# Substitutions in an antibody Fv modelled against a heavy-metal-associated domain

Target, a heavy-metal-associated domain-containing protein from Bacteroidota: MIKVFKTNIDSPDHADLVKNSLLMKFPGFRIDFDLEDSDRILRVEGGYFRAEEISGCLKEHGFTCVDLPIDLSFDI

Starting Fv: VH: EVQLQQFGAELVKPGASVKISCKASGYTFTLYIMDWVKQSHGKSLEWIGDIGTQSGEPVYNQKFKGKATLTVDKSSSTAYMELRSLTSEDTAIYYCARGIGGIGQHWGQGTSVTVSS VL: DIVMTQSPSSLSVSAGEKVTMSCKSSQSLLDIDTGYNYLAWYQQKPGQPPKLLISGASRRYSGVPDRFTGSGSGTDFTLTISSVQAEDLAVYYCQNYLDYPATFGAGTKLELK

A model of the two together, with the target as the first chain:
């Protein structure tokens, strides 16, 4: 399962913090950021999960996280 | 401490509906999803579905679509499951669980639903 | 749906003995890219809800004693109790959480002689 999110994370240090937090909850997942994208993209890949589990984790760290269920052919 | 409170027993007639509750405490309710699991007497566990507690959006095991309806009340930190058109096959213990990625880390004590014939 | 098959259905052993039980999945639970197996083990004591023991096939959950060891990969998984104690009397369930819907094995009941 792959899900993509728009975030307000715009520093590598905050991205590392969030990635480590997500991997503590989902140790088998692949967590990737594109901070050069205007939407500060977070990509999550793994087994079964709900988008709300990811946004809940980011909210605990004070970041916004919006599920982008649109076609990955978009430039975001 | 994370706690999921369920009431112990419901006795219901065939064809009726029942709505069981799961009251959460010890954590921020809207940051975690809620899972629901069925256990028939002396048998294995079946995943019914889960619900986003912030969004109120459920996901169901196809087997339980049309049987179960999952809802939440954010203001009371309570998750609900309604079972409709009850038959003897619905007689079971029903658990709520707070899960991560489809596994249950914290479980309620379960509600025993008995459908009398 | 992924079918989870546990064996044996029951075990009877003396306290202090080593116990091994099997769980097999109808499809691989291994993510080849990460090496992670989406397999969990639960313990259910009489009159209690299930309790998570193991996730990721081999990762003990917080507070789980070292005598519980999960192993295996892909489609074949094992739970081992190195020295059974009286409080280990329970039914043990394996669970797939790779794909929708999550599915459970039928359980292995552990009894003391």
């Amino acid at each position: 399962m792959i899900k993509v999110f728009k975030t307000n994370i715009d520093s590598p240090d905050h991205a590392d913090l969030v990635k480590n937090s997500l991997l503590m909850k989902f140790p088998g997942f692949r967590i990737d950021f594109d901070l050069e994208d205007s939407d500060r993209i977070l990509r999550v890949e793994g087994g079964y999960f709900r988008a709300e589990e990811i946004s809940g984790c980011l909210k605990e760290h004070g970041f916004t996280c919006v599920d982008l269920p649109i076609d990955l052919s978009f430039d975001i | 401490e994370v706690q999921l409170q369920q009431f112990g027993a419901e006795l219901v007639k065939p064809g009726a509906s029942v709505k069981i509750s799961c009251k959460a405490s010890g954590y921020t309710f809207t940051l975690y999803i809620m899972d629901w699991v069925k256990q028939s007497h002396g048998k294995s566990l079946e995943w019914i579905g889960d619900i986003g507690t912030q969004s109120g959006e459920p996901v169901y095991n196809q087997k339980f679509k049309g049987k179960a309806t999952l809802t939440v009340d954010k203001s009371s930190s309570t998750a609900y499951m309604e079972l409709r058109s009850l038959t003897s096959e619905d007689t079971a213990i029903y658990y709520c669980a707070r899960g991560i990625g489809g596994i249950g880390q914290h479980w309620g004590q379960g509600t025993s639903v008995t459908v009398s014939s | 749906d992924i079918v989870m098959t546990q064996s044996p259905s029951s075990l009877s052993v003396s306290a202090g003995e080593k116990v091994t039980m099997s769980c097999k999945s109808s499809q691989s639970l291994l993510d080849i890219d990460t090496g992670y197996n989406y397999l969990a083990w639960y313990q259910q004591k009489p009159g209690q809800p299930p309790k998570l023991l193991i996730s990721g096939a081999s990762r003990r959950y917080s507070g789980v004693p070292d005598r519980f060891t999960g192993s295996g990969s892909g489609t074949d998984f094992t739970l081992t109790i190195s020295s059974v104690q009286a409080e280990d009397l329970a039914v043990y369930y394996c669970q797939n959480y790779l794909d929708y819907p999550a599915t459970f094995g039928a359980g292995t009941k552990l009894e003391l002689k």

The site centred on two target loop segments, F26 to F29 and G47 to R50, flanked by strand residues R30, E45 and G46 and helical residues K25, E52, E53 and E60. The heavy chain lay mainly against R50 and the helical residues, and the light chain against P27 to R30, G47 and Y48.

All structures and binding effects described here are model predictions, not experimental findings. Residues are numbered sequentially along each chain, rather than by an antibody scheme. Each mutant was compared with the working design, the best obtained up to that point.

## CDR-H3 and CDR-L3

Heavy-chain G99→S improved predicted binding and was carried forward. Both residues only grazed target E53. Nearby, heavy-chain I33 gained contact with target E52, while heavy-chain D50 lost its packing against target R50. These shifts did not clearly explain the gain.

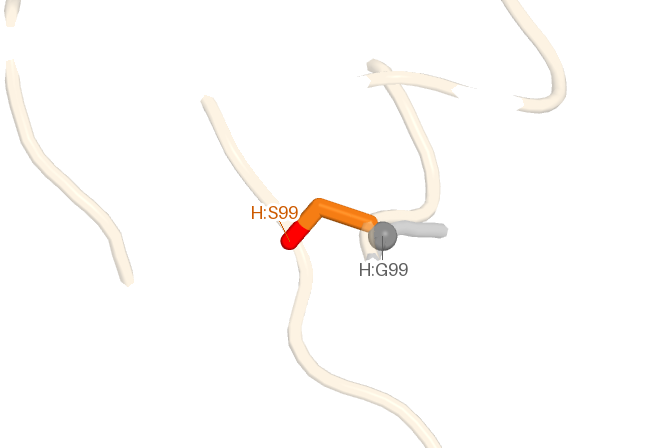
Heavy-chain G99→S, with no target residue near enough to draw; close-ups show old side chains in gray, new ones in orange and target residues in blue. Only one of the repeated predictions is pictured each time, with dashes for its possible hydrogen bonds; the discussion ignores those that don't recur across predictions.

Heavy-chain I100→Q with light-chain A102→L was predicted to strengthen binding greatly, and both were retained. The glutamine kept the isoleucine's contacts with target K25 and F26 and added a hydrogen bond to the K25 backbone. The leucine reached target Y48, with which alanine had made no steady contact. Y48 also gained packing from heavy-chain W47 and a backbone hydrogen bond with light-chain Y97. Fuller enclosure of this ring and the new polar contact were both plausible contributors.

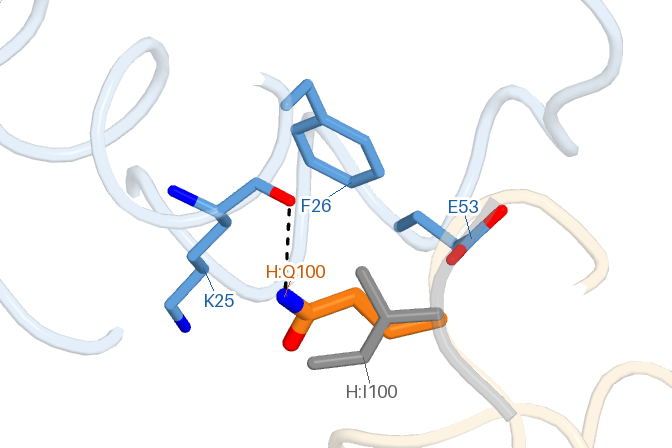
Heavy-chain I100→Q with target K25, F26 and E53.

## CDR-H1 and CDR-L1

With heavy-chain L31→K and P58→T, predicted binding was essentially unchanged, and the pair was not adopted. The leucine had rested against target G56 and E60, whereas the lysine left G56 and formed a salt bridge with E60. Heavy-chain position 58 remained marginal to target R50. An exposed salt bridge often barely repays the cost of displacing water, which may have applied here.

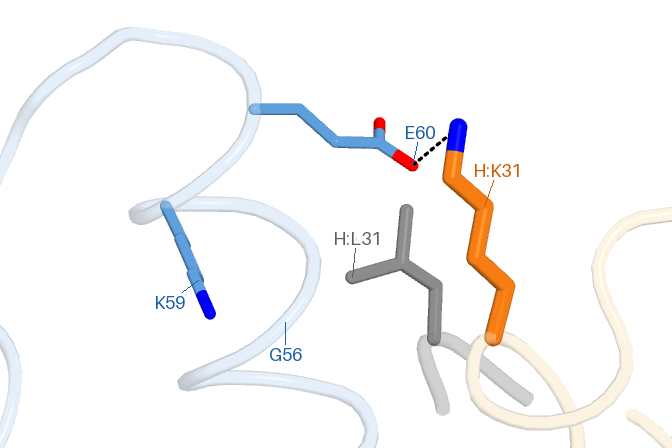
Heavy-chain L31→K with target G56, K59 and E60.

Combining heavy-chain L31→K and P58→T with light-chain D31→K and Y38→F gave higher predicted affinity, and all four entered the working design. Light-chain D31 had scarcely reached target G28, but the lysine lay along target E45 and G46 and formed a salt bridge with E45. Light-chain F38 gave up the tyrosine's hydrogen bonds to the target G28 and G47 backbone while staying against F29, G46 and G47. Since the heavy-chain pair alone had been neutral, the gain probably involved one or both light-chain substitutions.

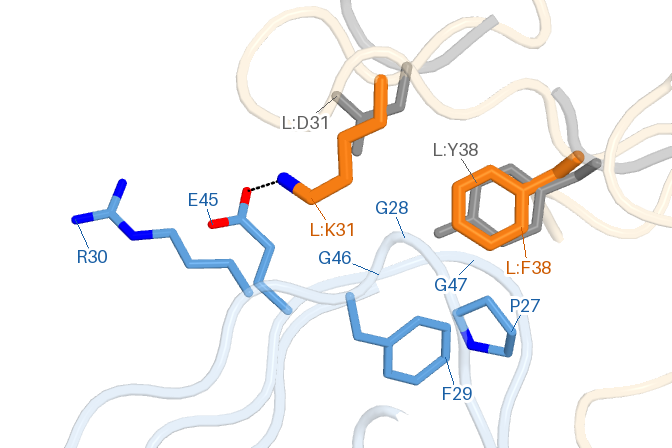
Light-chain Y38→F and D31→K with target P27 to R30 and E45 to G47.

Light-chain K31→S left predicted binding about the same, and lysine was kept. Serine lost the contacts with target E45 and G46, salt bridge included, and only brushed G28. The bridge thus appeared dispensable, and the preceding gain may have owed more to removing an aspartate near E45, or to light-chain F38.

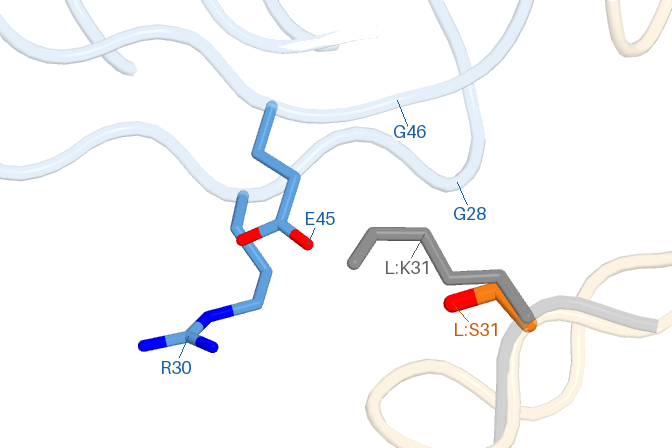
Light-chain K31→S with target G28, R30, E45 and G46.

A mutant carrying heavy-chain I51→M and Q100→F with light-chain F38→M and R59→S was predicted to weaken binding severely and was discarded. Heavy-chain F100 still touched target K25 and F26 but could not supply the glutamine's hydrogen bond. Light-chain M38 lost target G46, light-chain S59 no longer reached target P27, and the salt bridge from light-chain D33 to target R30 disappeared. Heavy-chain position 51 stayed peripheral. No single loss could be assigned the effect.

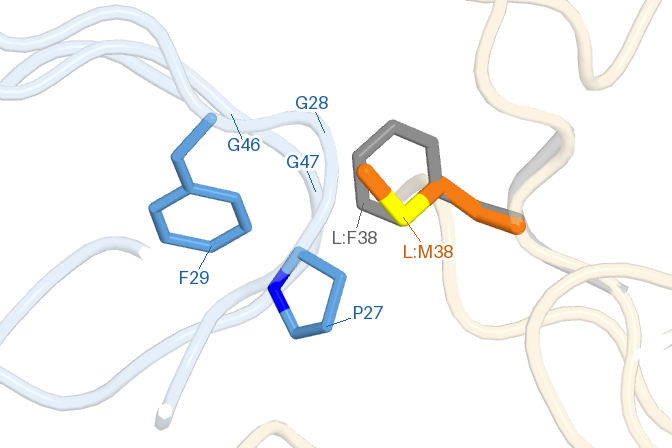
Light-chain F38→M with target P27 to F29, G46 and G47.

## CDR-H2 and the light-chain contacts around Y48 and R50

Predicted affinity was lower for heavy-chain I33→L, D50→E and V59→G with light-chain K31→Y, and none was retained. Heavy-chain E50 preserved the hydrogen bond to target Y48 but not the salt bridge to target R50, suggesting that the acid's length mattered. R50 also lost most of its contact with heavy-chain position 59 and its backbone hydrogen bond with heavy-chain E57, while heavy-chain L33 lost target E52. Light-chain Y31 replaced the salt bridge to target E45 with a hydrogen bond. Looser support of R50 was a likely contributor.

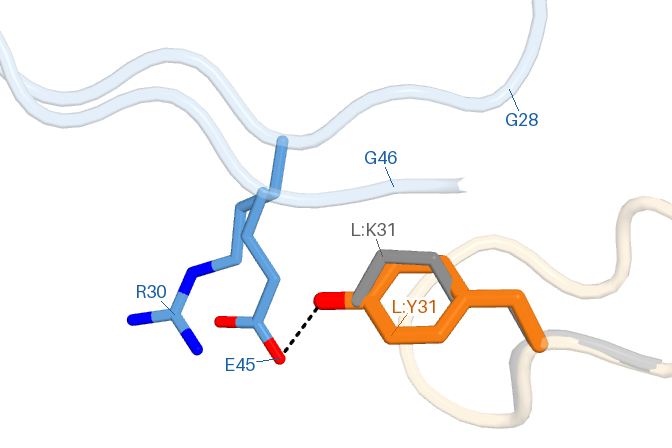
Light-chain K31→Y with target G28, R30, E45 and G46.

Heavy-chain D50→Y and V59→A with light-chain D33→S and L98→I were predicted to destabilize the complex greatly and were rejected. The mutant could not be placed reliably, so its contacts were unknown. It lacked the acids that had paired with target R50 and R30, and the valine that had flanked R50. The β-branched isoleucine might also have disturbed the backbone hydrogen bond between light-chain position 98 and target Y48.

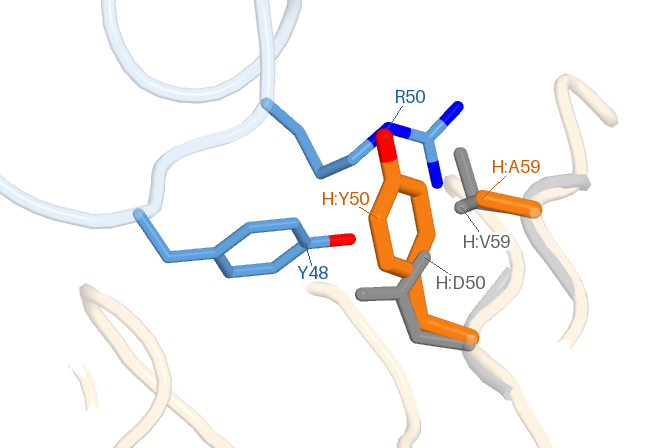
Heavy-chain D50→Y and V59→A, laid onto the working design's pose, with target Y48 and R50.

Heavy-chain D50→S with light-chain F38→G sharply reduced predicted binding and was set aside. No dependable binding geometry emerged. Serine lacked the charge that had held target R50, and glycine removed the ring covering target F29, G46 and G47, so either could have been responsible.

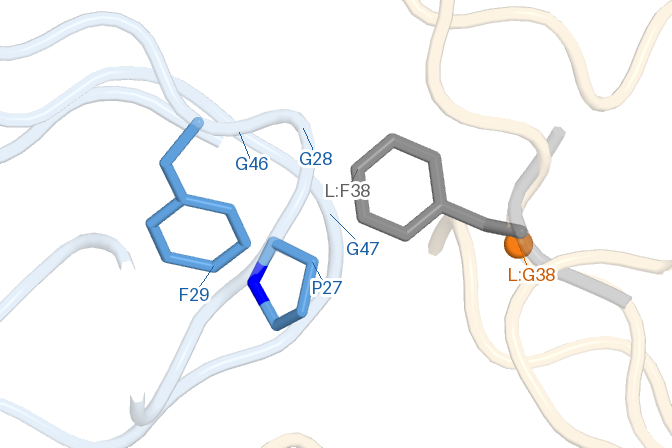
Light-chain F38→G, laid onto the working design's pose, with target P27 to F29, G46 and G47.

Light-chain T34→E made no appreciable difference to predicted affinity, and threonine stayed. Glutamate still touched target G28 but lost the hydrogen bond to its backbone. Neighbouring light-chain D33 lost both its salt bridge with target R30 and its unfavorable proximity to target E45, changes that may have offset each other.

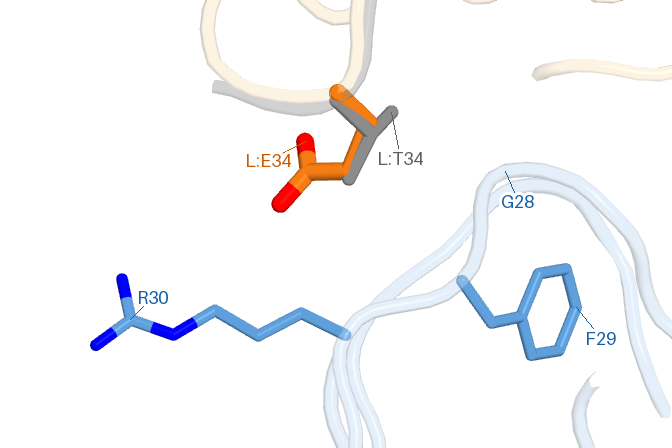
Light-chain T34→E with target G28, F29 and R30.

Heavy-chain G102→R was predicted to impair binding severely and was not kept. Glycine had hardly touched target Y48, whereas arginine pressed against Y48 and F49. Meanwhile, heavy-chain D50 lost its packing with Y48, and heavy-chain Q100 lost both target F26 and the hydrogen bond to target K25. The large side chain apparently made its contacts by displacing more useful ones.

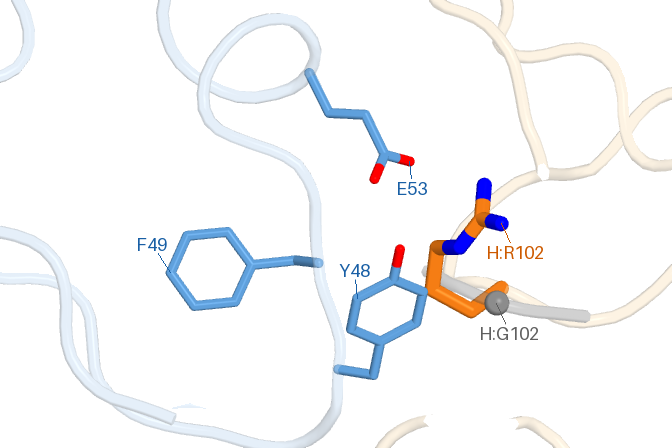
Heavy-chain G102→R with target Y48, F49 and E53.

For heavy-chain D50→K with light-chain F38→V, predicted affinity was far lower, and the pair was dropped. The placement was too uncertain to assign contacts. Lysine would have put a positive charge beside target R50 in place of a salt bridge, and valine offered much less surface to target F29, G46 and G47.

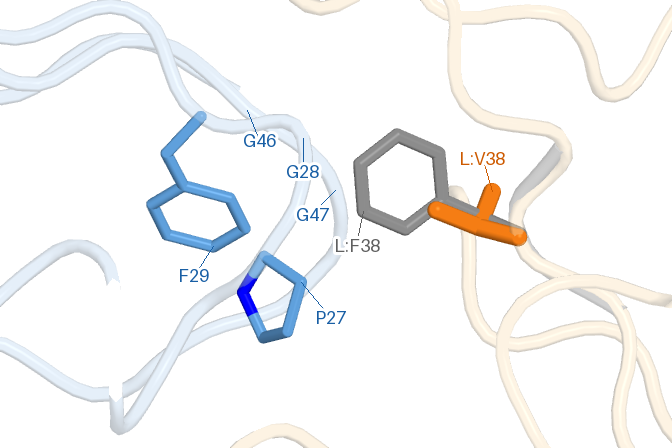
Light-chain F38→V, laid onto the working design's pose, with target P27 to F29, G46 and G47.

Heavy-chain S55→Y with light-chain F38→I greatly reduced predicted binding, and neither was adopted. Serine had hydrogen-bonded to target E52 through both backbone and side chain, while tyrosine made only glancing contact. Of the phenylalanine's three target partners, isoleucine kept just G47, and light-chain K31 also lost target G46. Hydrophobicity alone did not seem to reproduce the fit of the flat ring, although the E52 losses could equally have driven the result.

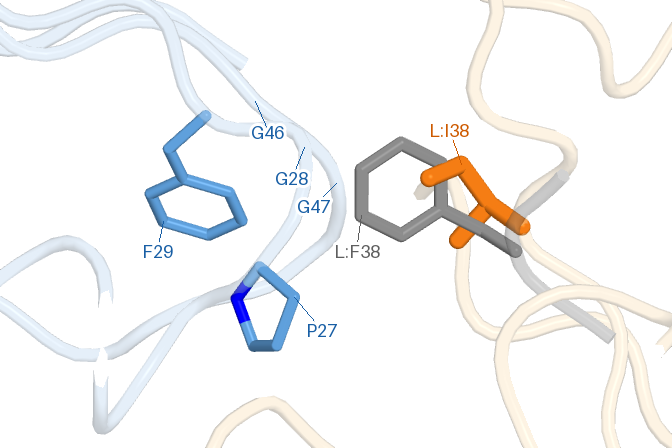
Light-chain F38→I with target P27 to F29, G46 and G47.

## The CDR3 loops and the rim of the site

Predicted binding was effectively unchanged by heavy-chain S99→G with light-chain D99→G, and the working design stood. The two positions remained at the fringe of target E53 and Y48, respectively, although light-chain Y100 lost contact with Y48. Because this mutant reversed the earlier serine substitution without a clear cost, that serine's benefit may have depended on context or been matched by the light-chain change.

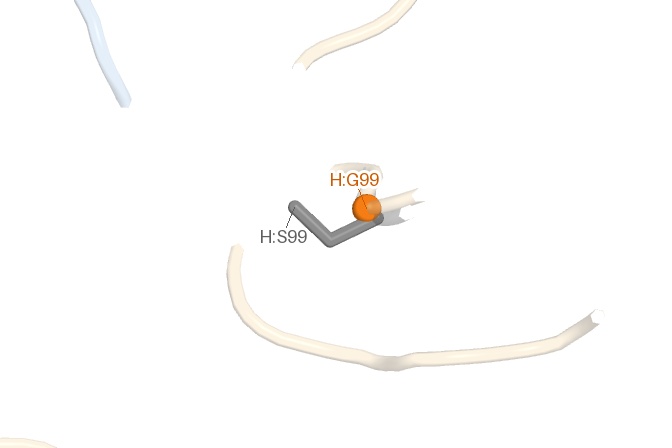
Heavy-chain S99→G, with no target residue near enough to draw.

Heavy-chain K31→L, Q100→L and G101→I, together with light-chain F38→Y, were predicted to weaken binding greatly and were discarded. The complex could not be modelled with confidence. Heavy-chain L31 and light-chain Y38 had been accommodated in earlier designs, which cast suspicion on CDR-H3. There, leucine could not replace the glutamine's hydrogen bond to target K25, and isoleucine added bulk where the glycine backbone had bonded to target E53.

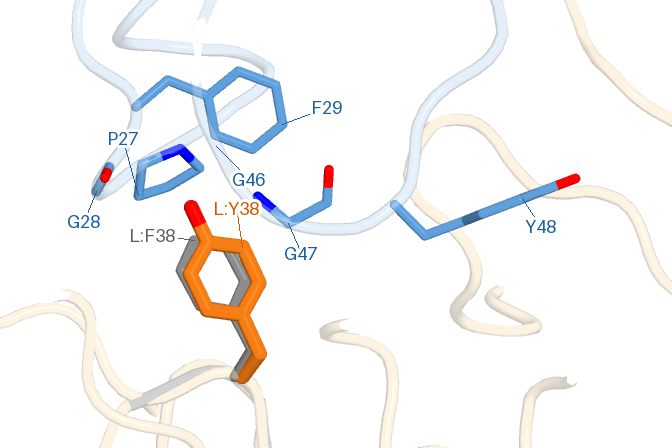
Light-chain F38→Y, laid onto the working design's pose, with target P27 to F29 and G46 to Y48.

Heavy-chain Q54→H had no clear effect on predicted binding and was not carried forward. Both residues hydrogen-bonded to target E52 through the backbone, which probably explained the tolerance. Light-chain R59 lost contact with target P27 without evident penalty.

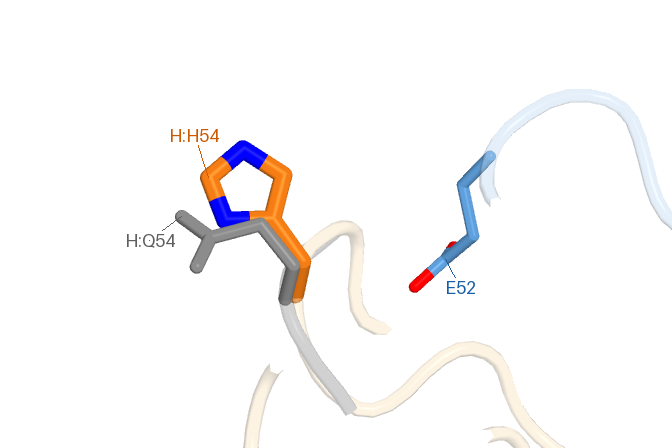
Heavy-chain Q54→H with target E52.

Light-chain Y36→R was predicted to destabilize the complex markedly, so tyrosine was retained. Arginine still touched target P27 and G28, but packing was lost between light-chain R59 and P27, light-chain K31 and target E45, and heavy-chain D50 and target R50. Aromatic rings stack well on proline, and a flexible, charged side chain was probably a poor substitute.

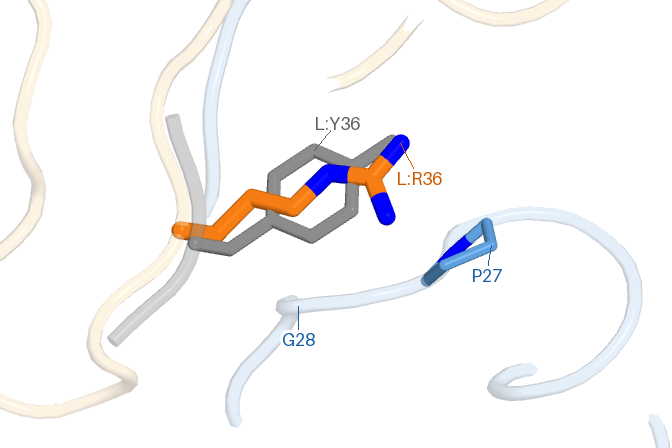
Light-chain Y36→R with target P27 and G28.

Heavy-chain G52→K with light-chain K31→L gave much lower predicted affinity and was rejected. Where glycine had barely met target R50 and E52, lysine contacted both and brought like charge close to R50. Hydrogen bonds to E52 from the heavy-chain T53 backbone and S55 side chain were lost. Light-chain L31 touched target E45 without a salt bridge, but serine had already shown that bridge to be expendable, making the heavy-chain lysine the likelier cause.

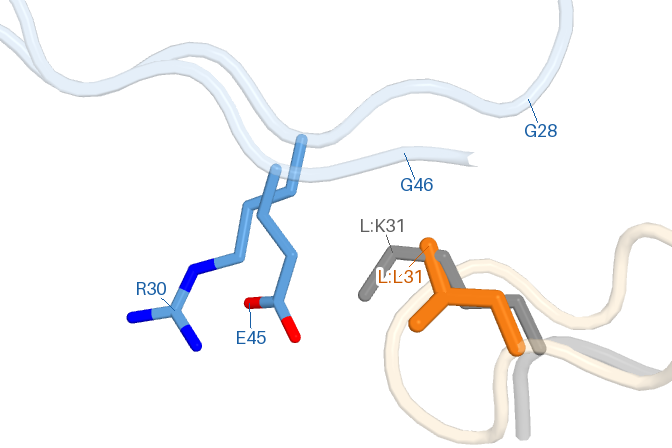
Light-chain K31→L with target G28, R30, E45 and G46.

## The overall interface

The best design carried heavy-chain L31→K, P58→T, G99→S and I100→Q with light-chain D31→K, Y38→F and A102→L. Its interface was confidently modelled, and its predicted binding was greatly improved over the start.

Final Fv: VH: EVQLQQFGAELVKPGASVKISCKASGYTFTKYIMDWVKQSHGKSLEWIGDIGTQSGETVYNQKFKGKATLTVDKSSSTAYMELRSLTSEDTAIYYCARSQGGIGQHWGQGTSVTVSS VL: DIVMTQSPSSLSVSAGEKVTMSCKSSQSLLKIDTGYNFLAWYQQKPGQPPKLLISGASRRYSGVPDRFTGSGSGTDFTLTISSVQAEDLAVYYCQNYLDYPLTFGAGTKLELK

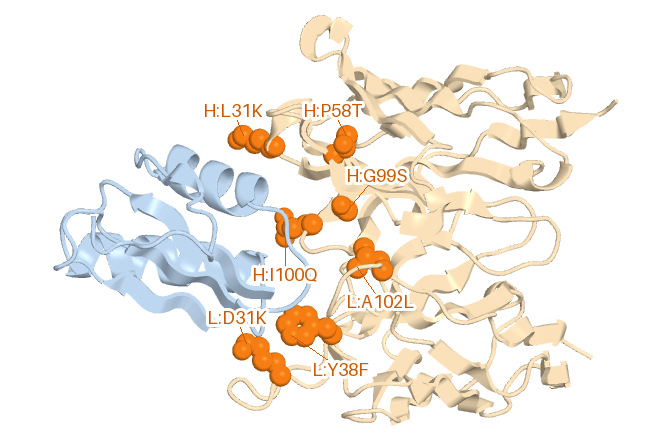
The final complex, with the target in pale blue, the Fv in pale orange and side chains differing from the start as orange spheres.

The predictions favored a binder that enclosed target Y48 and R50. This meant a short acid at heavy-chain position 50, nonpolar support from heavy-chain I33, W47 and V59 and light-chain L102, and backbone hydrogen bonds from light-chain Y97 and L98. Small heavy-chain G52 and S55 suited the hydrogen-bond network around target E52, while heavy-chain Q100 offered both packing and a hydrogen bond at target K25. Aromatic rings at light-chain positions 36 and 38 suited the proline- and glycine-rich surface of target P27 to F29, G46 and G47. Apart from light-chain Y36, these side-chain preferences were inferred from contacts and combined substitutions.

The clearest changes to avoid were arginine at heavy-chain position 102 or light-chain position 36, each of which sharply reduced predicted binding on its own. Combined mutants also argued against positive charge near target R50, bulk at heavy-chain positions 52, 55 and 101, and loss of the ring at light-chain position 38. Peripheral salt bridges to target E45 and E60 appeared to add little, so the predictions favored preserving the close central fit over adding charge pairs at the rim.